Side-chain replacements in a nanobody against a bacterial hydrogenase maturation protease

The target was a bacterial hydrogenase maturation protease.

Target sequence: MMTSSPIGILGVGNLLLSDEGFGVHFIRYLNRRYTLPDQVAILDGGTSGIMLAPFIEDVRLLYVIDTVAVDAEPGSIHCFSEDDVRAGNIQARMSPHQVGLLEILDICRLRDKAPERVRMITVVPADLSTGIDLSARLRPKLAEVMATLTDLLAGENVFPQVKETVSRA

Starting nanobody, numbered sequentially along the chain like the target: EVQLVESGGGLVQPGRSLTLSCAASGFLFRLRPYGWYRQAPGKQRELVAAIVFEYTQYADSVKGRFTISRDNAKNSIYLQMNSLRPEDTALYYCARSNSILSLDFDVWGQGTQVTVSS

All structures and binding outcomes here were computed predictions, not measurements.

The first variant combined N98Q and I100M in the binder's CDR3, and the predicted consequence was a gain in binding. Binder Asn98 had made no steady contact, whereas the longer Gln98 hydrogen-bonded to the backbone of target Pro37 and Val40. Binder Ile100 had rested on target Phe55, and the more flexible Met100 lay against target Leu43 and Met51. Either replacement could have helped, and both were carried forward in the current lead.

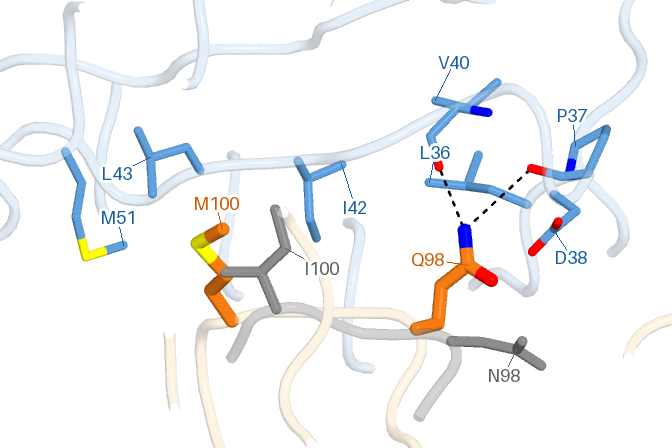
I100M and N98Q, with old side chains in gray, new ones in orange and target residues, including Pro37, Val40, Leu43 and Met51, in blue. In every panel, a dashed line is a polar contact in that particular model; the text goes by what most predictions agree on, which may be fewer bonds.

Per the model, L31D in CDR1 with L101I in CDR3 severely impaired recognition of the target. Binder Leu31 had contacted target Ala41, Phe55 and Asp58, and binder Leu101 had contacted target Ile27, Arg28, Asn31, Ile42 and Asp44. The variant could not be placed reliably and was dropped. A carboxylate facing a hydrophobic patch beside target Asp58 was a plausible cause, though the replacements were not tested separately.

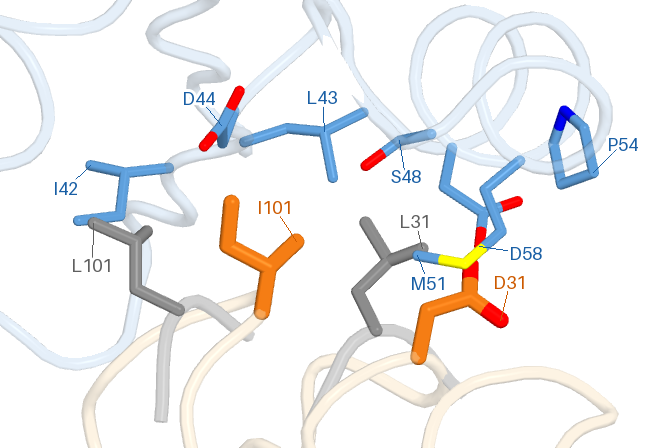
L101I and L31D laid onto the earlier design's pose, near target Ile42, Asp44, Met51 and Asp58.

The computed call for F27L and R32K in CDR1 with S99V in CDR3 was that binding went up. Binder Leu27 stayed against target Ser4 and Gln39 but gave up the phenylalanine's contacts with target Asp38. Binder Lys32 kept the arginine's hydrogen bonds to the backbone of target Asp38 and Val40, without its salt bridge. Binder Val99 traded the serine's hydrogen bond to target Asn31 for packing there and stayed on target Ile42. Meanwhile binder Gln98 released target Val40 and bonded to target Asn31 and the backbone of Tyr34 and Ile42. No single replacement could be credited, and all three entered the current lead.

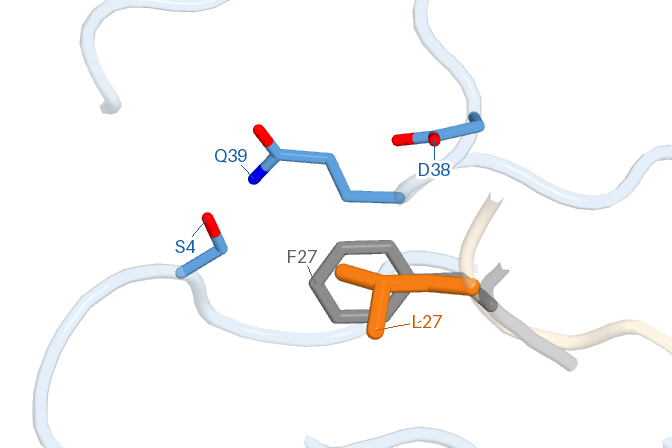
F27L beside target Ser4, Asp38 and Gln39.

F53L, in CDR2, appeared inconsequential for predicted binding. Leucine covered target Met51 and Pro54 as phenylalanine had, suggesting that this hydrophobic patch did not require an aromatic ring. Contacts lost elsewhere, including the main-chain hydrogen bond between binder Gln98 and target Ile42, carried no evident cost. The current lead kept Phe53.

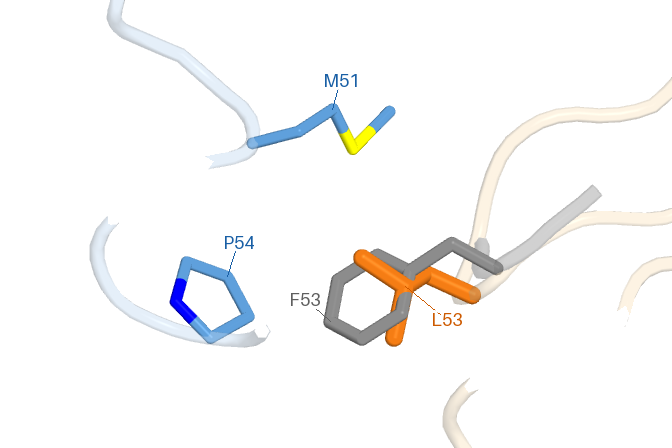
F53L beside target Met51 and Pro54.

Introducing G26R in CDR1 and Q98T in CDR3 lowered the binder's predicted affinity. Binder Gly26 had only grazed target Asp38, and arginine found no steady partner. Binder Thr98 packed against target Leu36, Val40, Ala41 and Ile42 but lacked the glutamine's hydrogen bonds to target Asn31 and the backbone of Tyr34 and Leu36. The added packing probably failed to make up for those bonds. Neither replacement was kept.

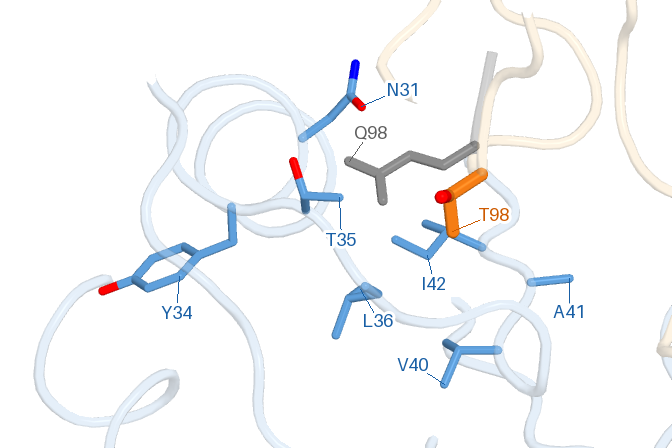
Q98T among target Asn31, Tyr34, Leu36, Val40 and Ile42.

For Q98N alone, the modelled consequence was a large loss of binding. Binder Asn98 still hydrogen-bonded to the target backbone, at Leu36, Pro37 and Val40, but no longer to target Asn31 or Tyr34. Since the two amides differ only by a methylene, reach seemed to matter more than hydrogen bonding as such. This reversal supported keeping Gln98 in the current lead.

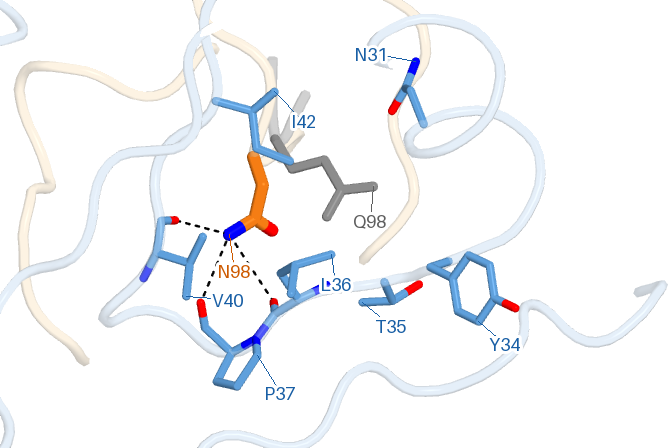
Q98N among target Asn31, Tyr34, Leu36, Pro37 and Val40.

According to the model, L31Y greatly impaired recognition. Binder Leu31 had fitted against target Ala41, Phe55 and Asp58, and with tyrosine no dependable complex emerged. There were thus no new contacts to explain the result, although the rigid, bulkier ring may not have fitted the space. Leucine stayed.

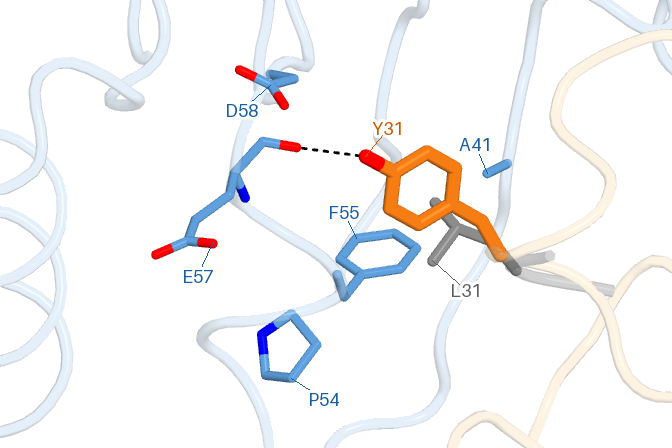
L31Y with target Ala41, Phe55 and Asp58.

For L31H with the CDR3 replacement D104N, the prediction was that binding fell sharply. Binder His31 retained the leucine's packing on target Ala41 and Phe55, lost that on Asp58, and hydrogen-bonded to the backbone of target Phe55 and Glu57. Binder position 104 only brushed target Asn31 before and after, while binder Gln98 lost its bond to that residue. Alongside the aspartate and tyrosine results, this suggested that binder position 31 needed leucine's shape and nonpolar character more than new hydrogen bonds. The variant was set aside.

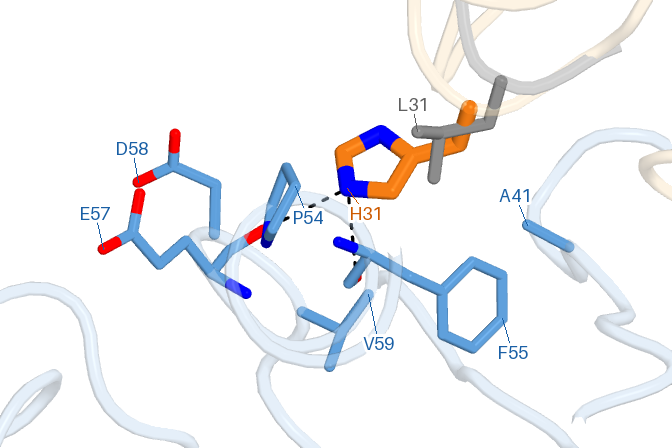
L31H near target Ala41, Phe55, Glu57 and Asp58.

L27F with Y55D, the latter in CDR2, appeared to make no difference to computed binding. Binder Phe27 lay against target Ser4 and Gln39 as leucine had and regained a backbone hydrogen bond to target Asp38. Binder Tyr55 had scarcely reached target Met51, and aspartate made no lasting contact. Both positions seemed tolerant, and the current lead was unchanged.

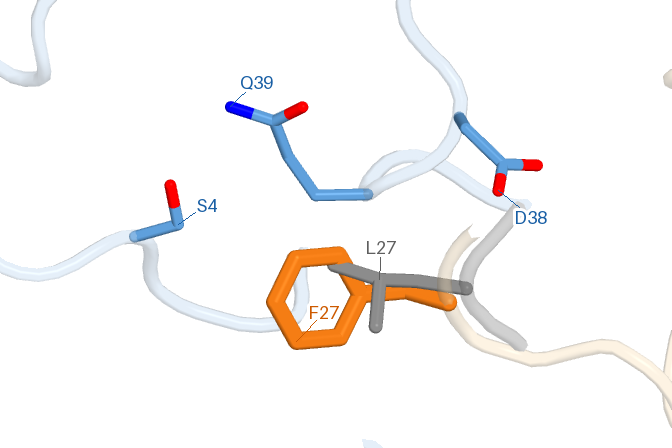
L27F beside target Ser4, Asp38 and Gln39.

Introducing K32N lowered the expected affinity by a wide margin. Binder Lys32 had donated hydrogen bonds to the backbone of target Asp38 and Val40, while the shorter asparagine engaged nothing steadily. Binder Gln98 also shifted from target Asn31 and Tyr34 toward Pro37 and Val40. A long cationic side chain suits exposed backbone carbonyls, and here it may also have helped position the glutamine. Lysine was retained.

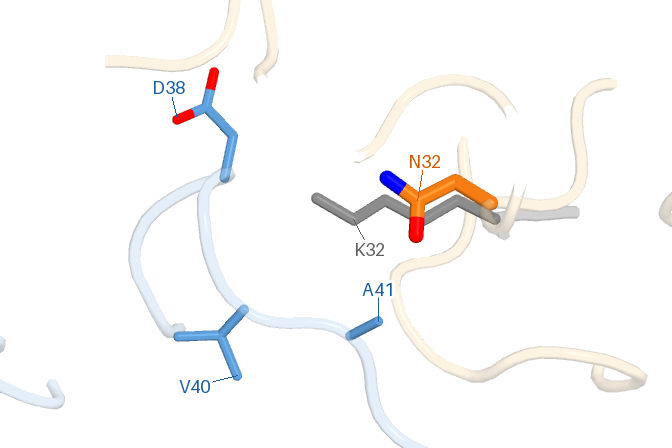
K32N near target Asp38, Val40 and Ala41.

Pairing Y55F with Q98N brought a predicted loss of binding. Binder Phe55 settled against target Met51, which tyrosine had only skimmed, but binder Asn98 again bonded to the backbone of target Leu36, Pro37 and Val40 and missed Asn31 and Tyr34. The loss was smaller than with Q98N alone, so phenylalanine may have compensated in part. Neither replacement went forward.

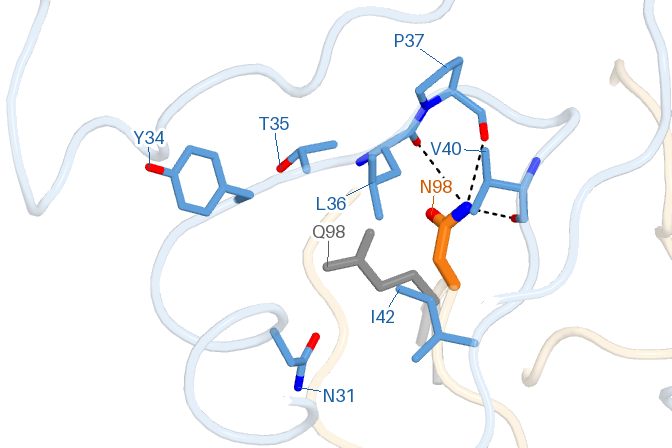
Q98N with target Asn31, Tyr34, Pro37, Val40 and Ile42.

Per the model, L27K with K32M strongly impaired recognition. Binder Lys27 stayed on target Gln39 and formed hydrogen bonds with target Ser4 and Asp38. Binder Met32 touched target Ala41 but could not make the lysine's bonds to the target backbone, and binder Gln98 shifted just as it had with K32N. That parallel pointed to binder position 32, where length without a donor group seemed insufficient. The current lead stood.

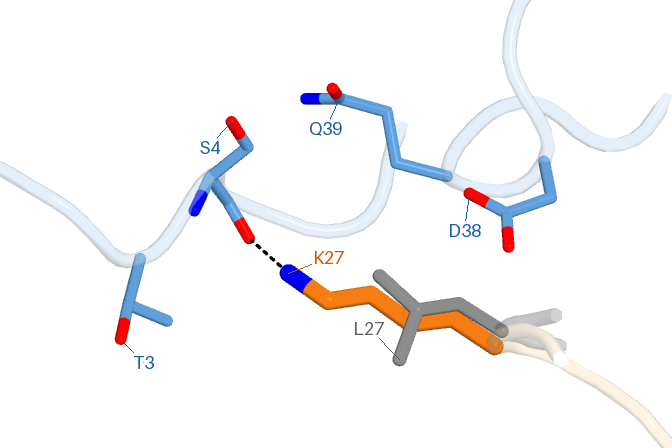
L27K beside target Thr3, Ser4, Asp38 and Gln39.

The computed call for L27Q with L28R, both in CDR1, was that binding went far down. Binder Leu28 had nestled among target Pro6, Gln39, Val40, Ala41 and Asp58. Arginine reached the backbone of target Asp58 but left Val40 and Ala41, while binder position 27 moved from target Ser4 and Gln39 to Asp38. Lost nonpolar packing at binder position 28 was a likely contributor, and the variant was discarded.

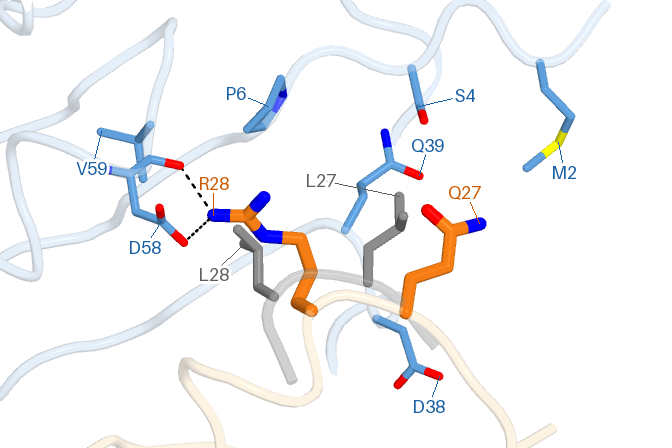
L28R and L27Q near target Ser4, Pro6, Asp38, Gln39 and Asp58.

L27I, L28G and Y55N together appeared highly detrimental to predicted binding. Binder Ile27 kept target Gln39 but not Ser4, and binder Asn55 was as marginal as the tyrosine. Binder Gly28, having no side chain, surrendered all of the leucine's packing and merely grazed target Asp38. This again implicated binder Leu28 without isolating it, and nothing was carried forward.

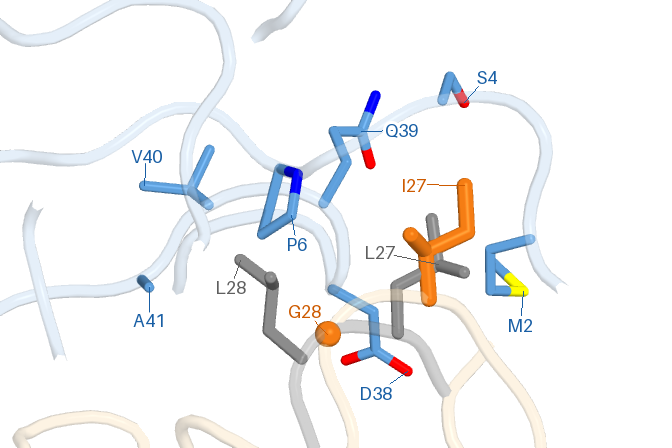
L28G and L27I near target Pro6, Asp38, Gln39, Val40 and Ala41.

Introducing R30A, K32M and F53Q cut the modelled affinity steeply. The replacements removed the side chains behind binder Arg30's salt bridge to target Asp58, binder Lys32's bonds to the target backbone, and binder Phe53's packing on target Met51 and Pro54. No trustworthy arrangement of the complex was found, so the damage could not be apportioned, although K32M had already featured in a large loss. The current lead remained.

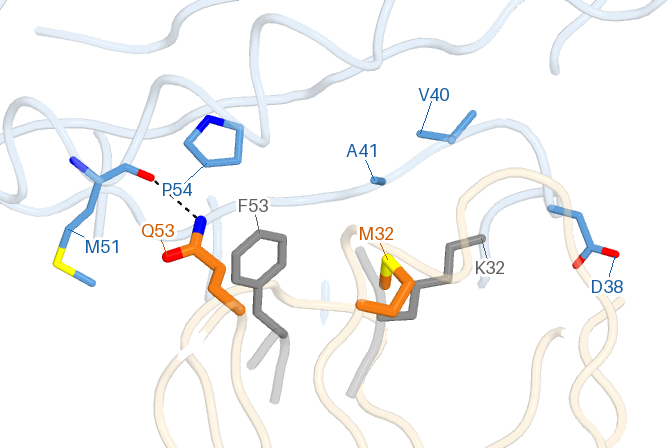
K32M and F53Q with target Asp38, Val40, Ala41, Met51 and Pro54.

For R30Y, F53S and L101K, the predicted consequence was a loss of binding. Binder Tyr30 could not form the salt bridge and hardly met target Asp58, and the small, polar Ser53 left target Met51 and Pro54. Binder Leu101 lay against target Leu43, Ser48 and Met51 in the current lead, and lysine kept Leu43 and Met51. Lost charge pairing and hydrophobic cover could each have contributed. The variant was not kept.

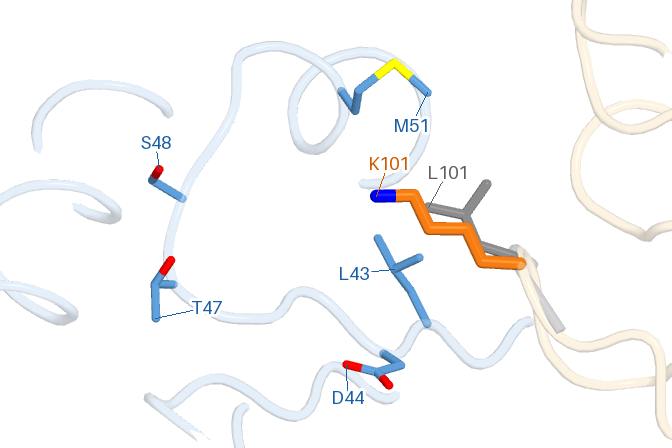
L101K among target Leu43, Asp44, Thr47, Ser48 and Met51.

The model indicated that D106F, in CDR3, probably left recognition intact. Binder Asp106 had been at the fringe of target Thr35 and Lys163, and phenylalanine leaned on Thr35. Binder Asp104 gained a hydrogen bond to target Asn31 while some other contacts lapsed. The extra hydrophobic surface brought no evident net benefit, so the current lead kept aspartate.

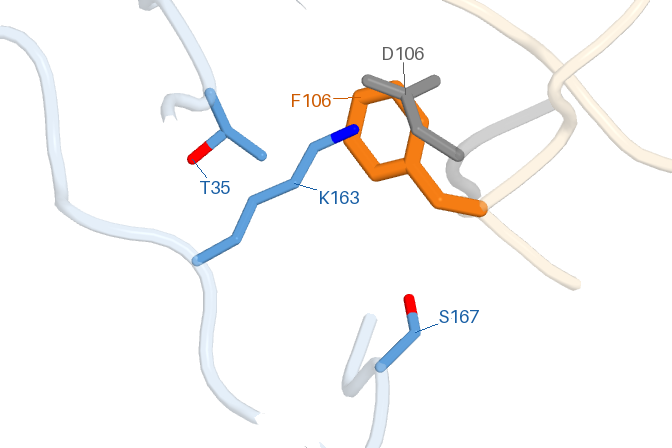
D106F near target Thr35, Lys163 and Ser167.

The computed call for L101N was that binding went up substantially. Binder Asn101 preserved the leucine's contacts with target Leu43 and Met51, gave up Ser48, and packed against Asp44. It also hydrogen-bonded to the backbone of target Asp44 and to target Thr47. The small amide probably satisfied polar groups that leucine could not, at little cost in packing. This variant became the current lead.

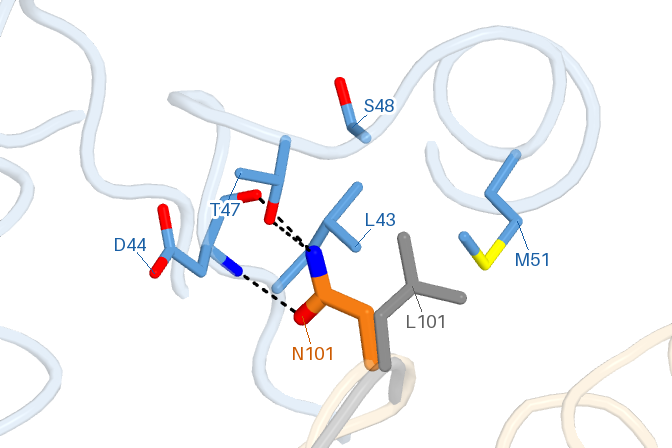
L101N among target Leu43, Asp44, Thr47, Ser48 and Met51.

The best design overall carried F27L, R32K, N98Q, S99V, I100M and L101N. It was predicted to bind far better than the starting nanobody, with a confidently modelled interface.

Final sequence: EVQLVESGGGLVQPGRSLTLSCAASGLLFRLKPYGWYRQAPGKQRELVAAIVFEYTQYADSVKGRFTISRDNAKNSIYLQMNSLRPEDTALYYCARSQVMNSLDFDVWGQGTQVTVSS

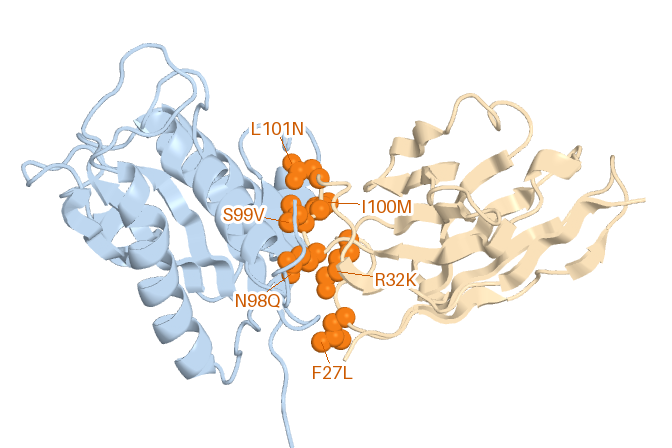
The whole final complex, with the target in pale blue, the binder in pale orange and side chains that differ from the start as orange spheres.

Taken together, the predictions favored an interface carried by CDR1 and CDR3, with polar side chains of the proper length to meet the target's backbone. Single replacements gave the clearest support to binder Gln98, reaching target Asn31 and the backbone of Tyr34 and Leu36; to a long cationic donor such as binder Lys32 at the backbone of target Asp38 and Val40; and to binder Asn101 at target Asp44 and Thr47.

The predictions also favored aliphatic packing by binder Leu31 on target Ala41 and Phe55 and, judging from combined replacements, by binder Leu28 on target Pro6, Val40 and Ala41. Phenylalanine or leucine served at binder position 53, over target Met51 and Pro54. Binder Val99 and Met100 supplied further hydrophobic contact and binder Arg30 paired with target Asp58, though none was tested alone. Binder positions 27, 55 and 106 seemed more permissive. The changes to avoid, by these predictions, were shortening binder residue 98, taking reach or the donor group from residue 32, and exchanging the leucines at 28 and 31 for charged, aromatic or very small residues, even where new hydrogen bonds appeared in return.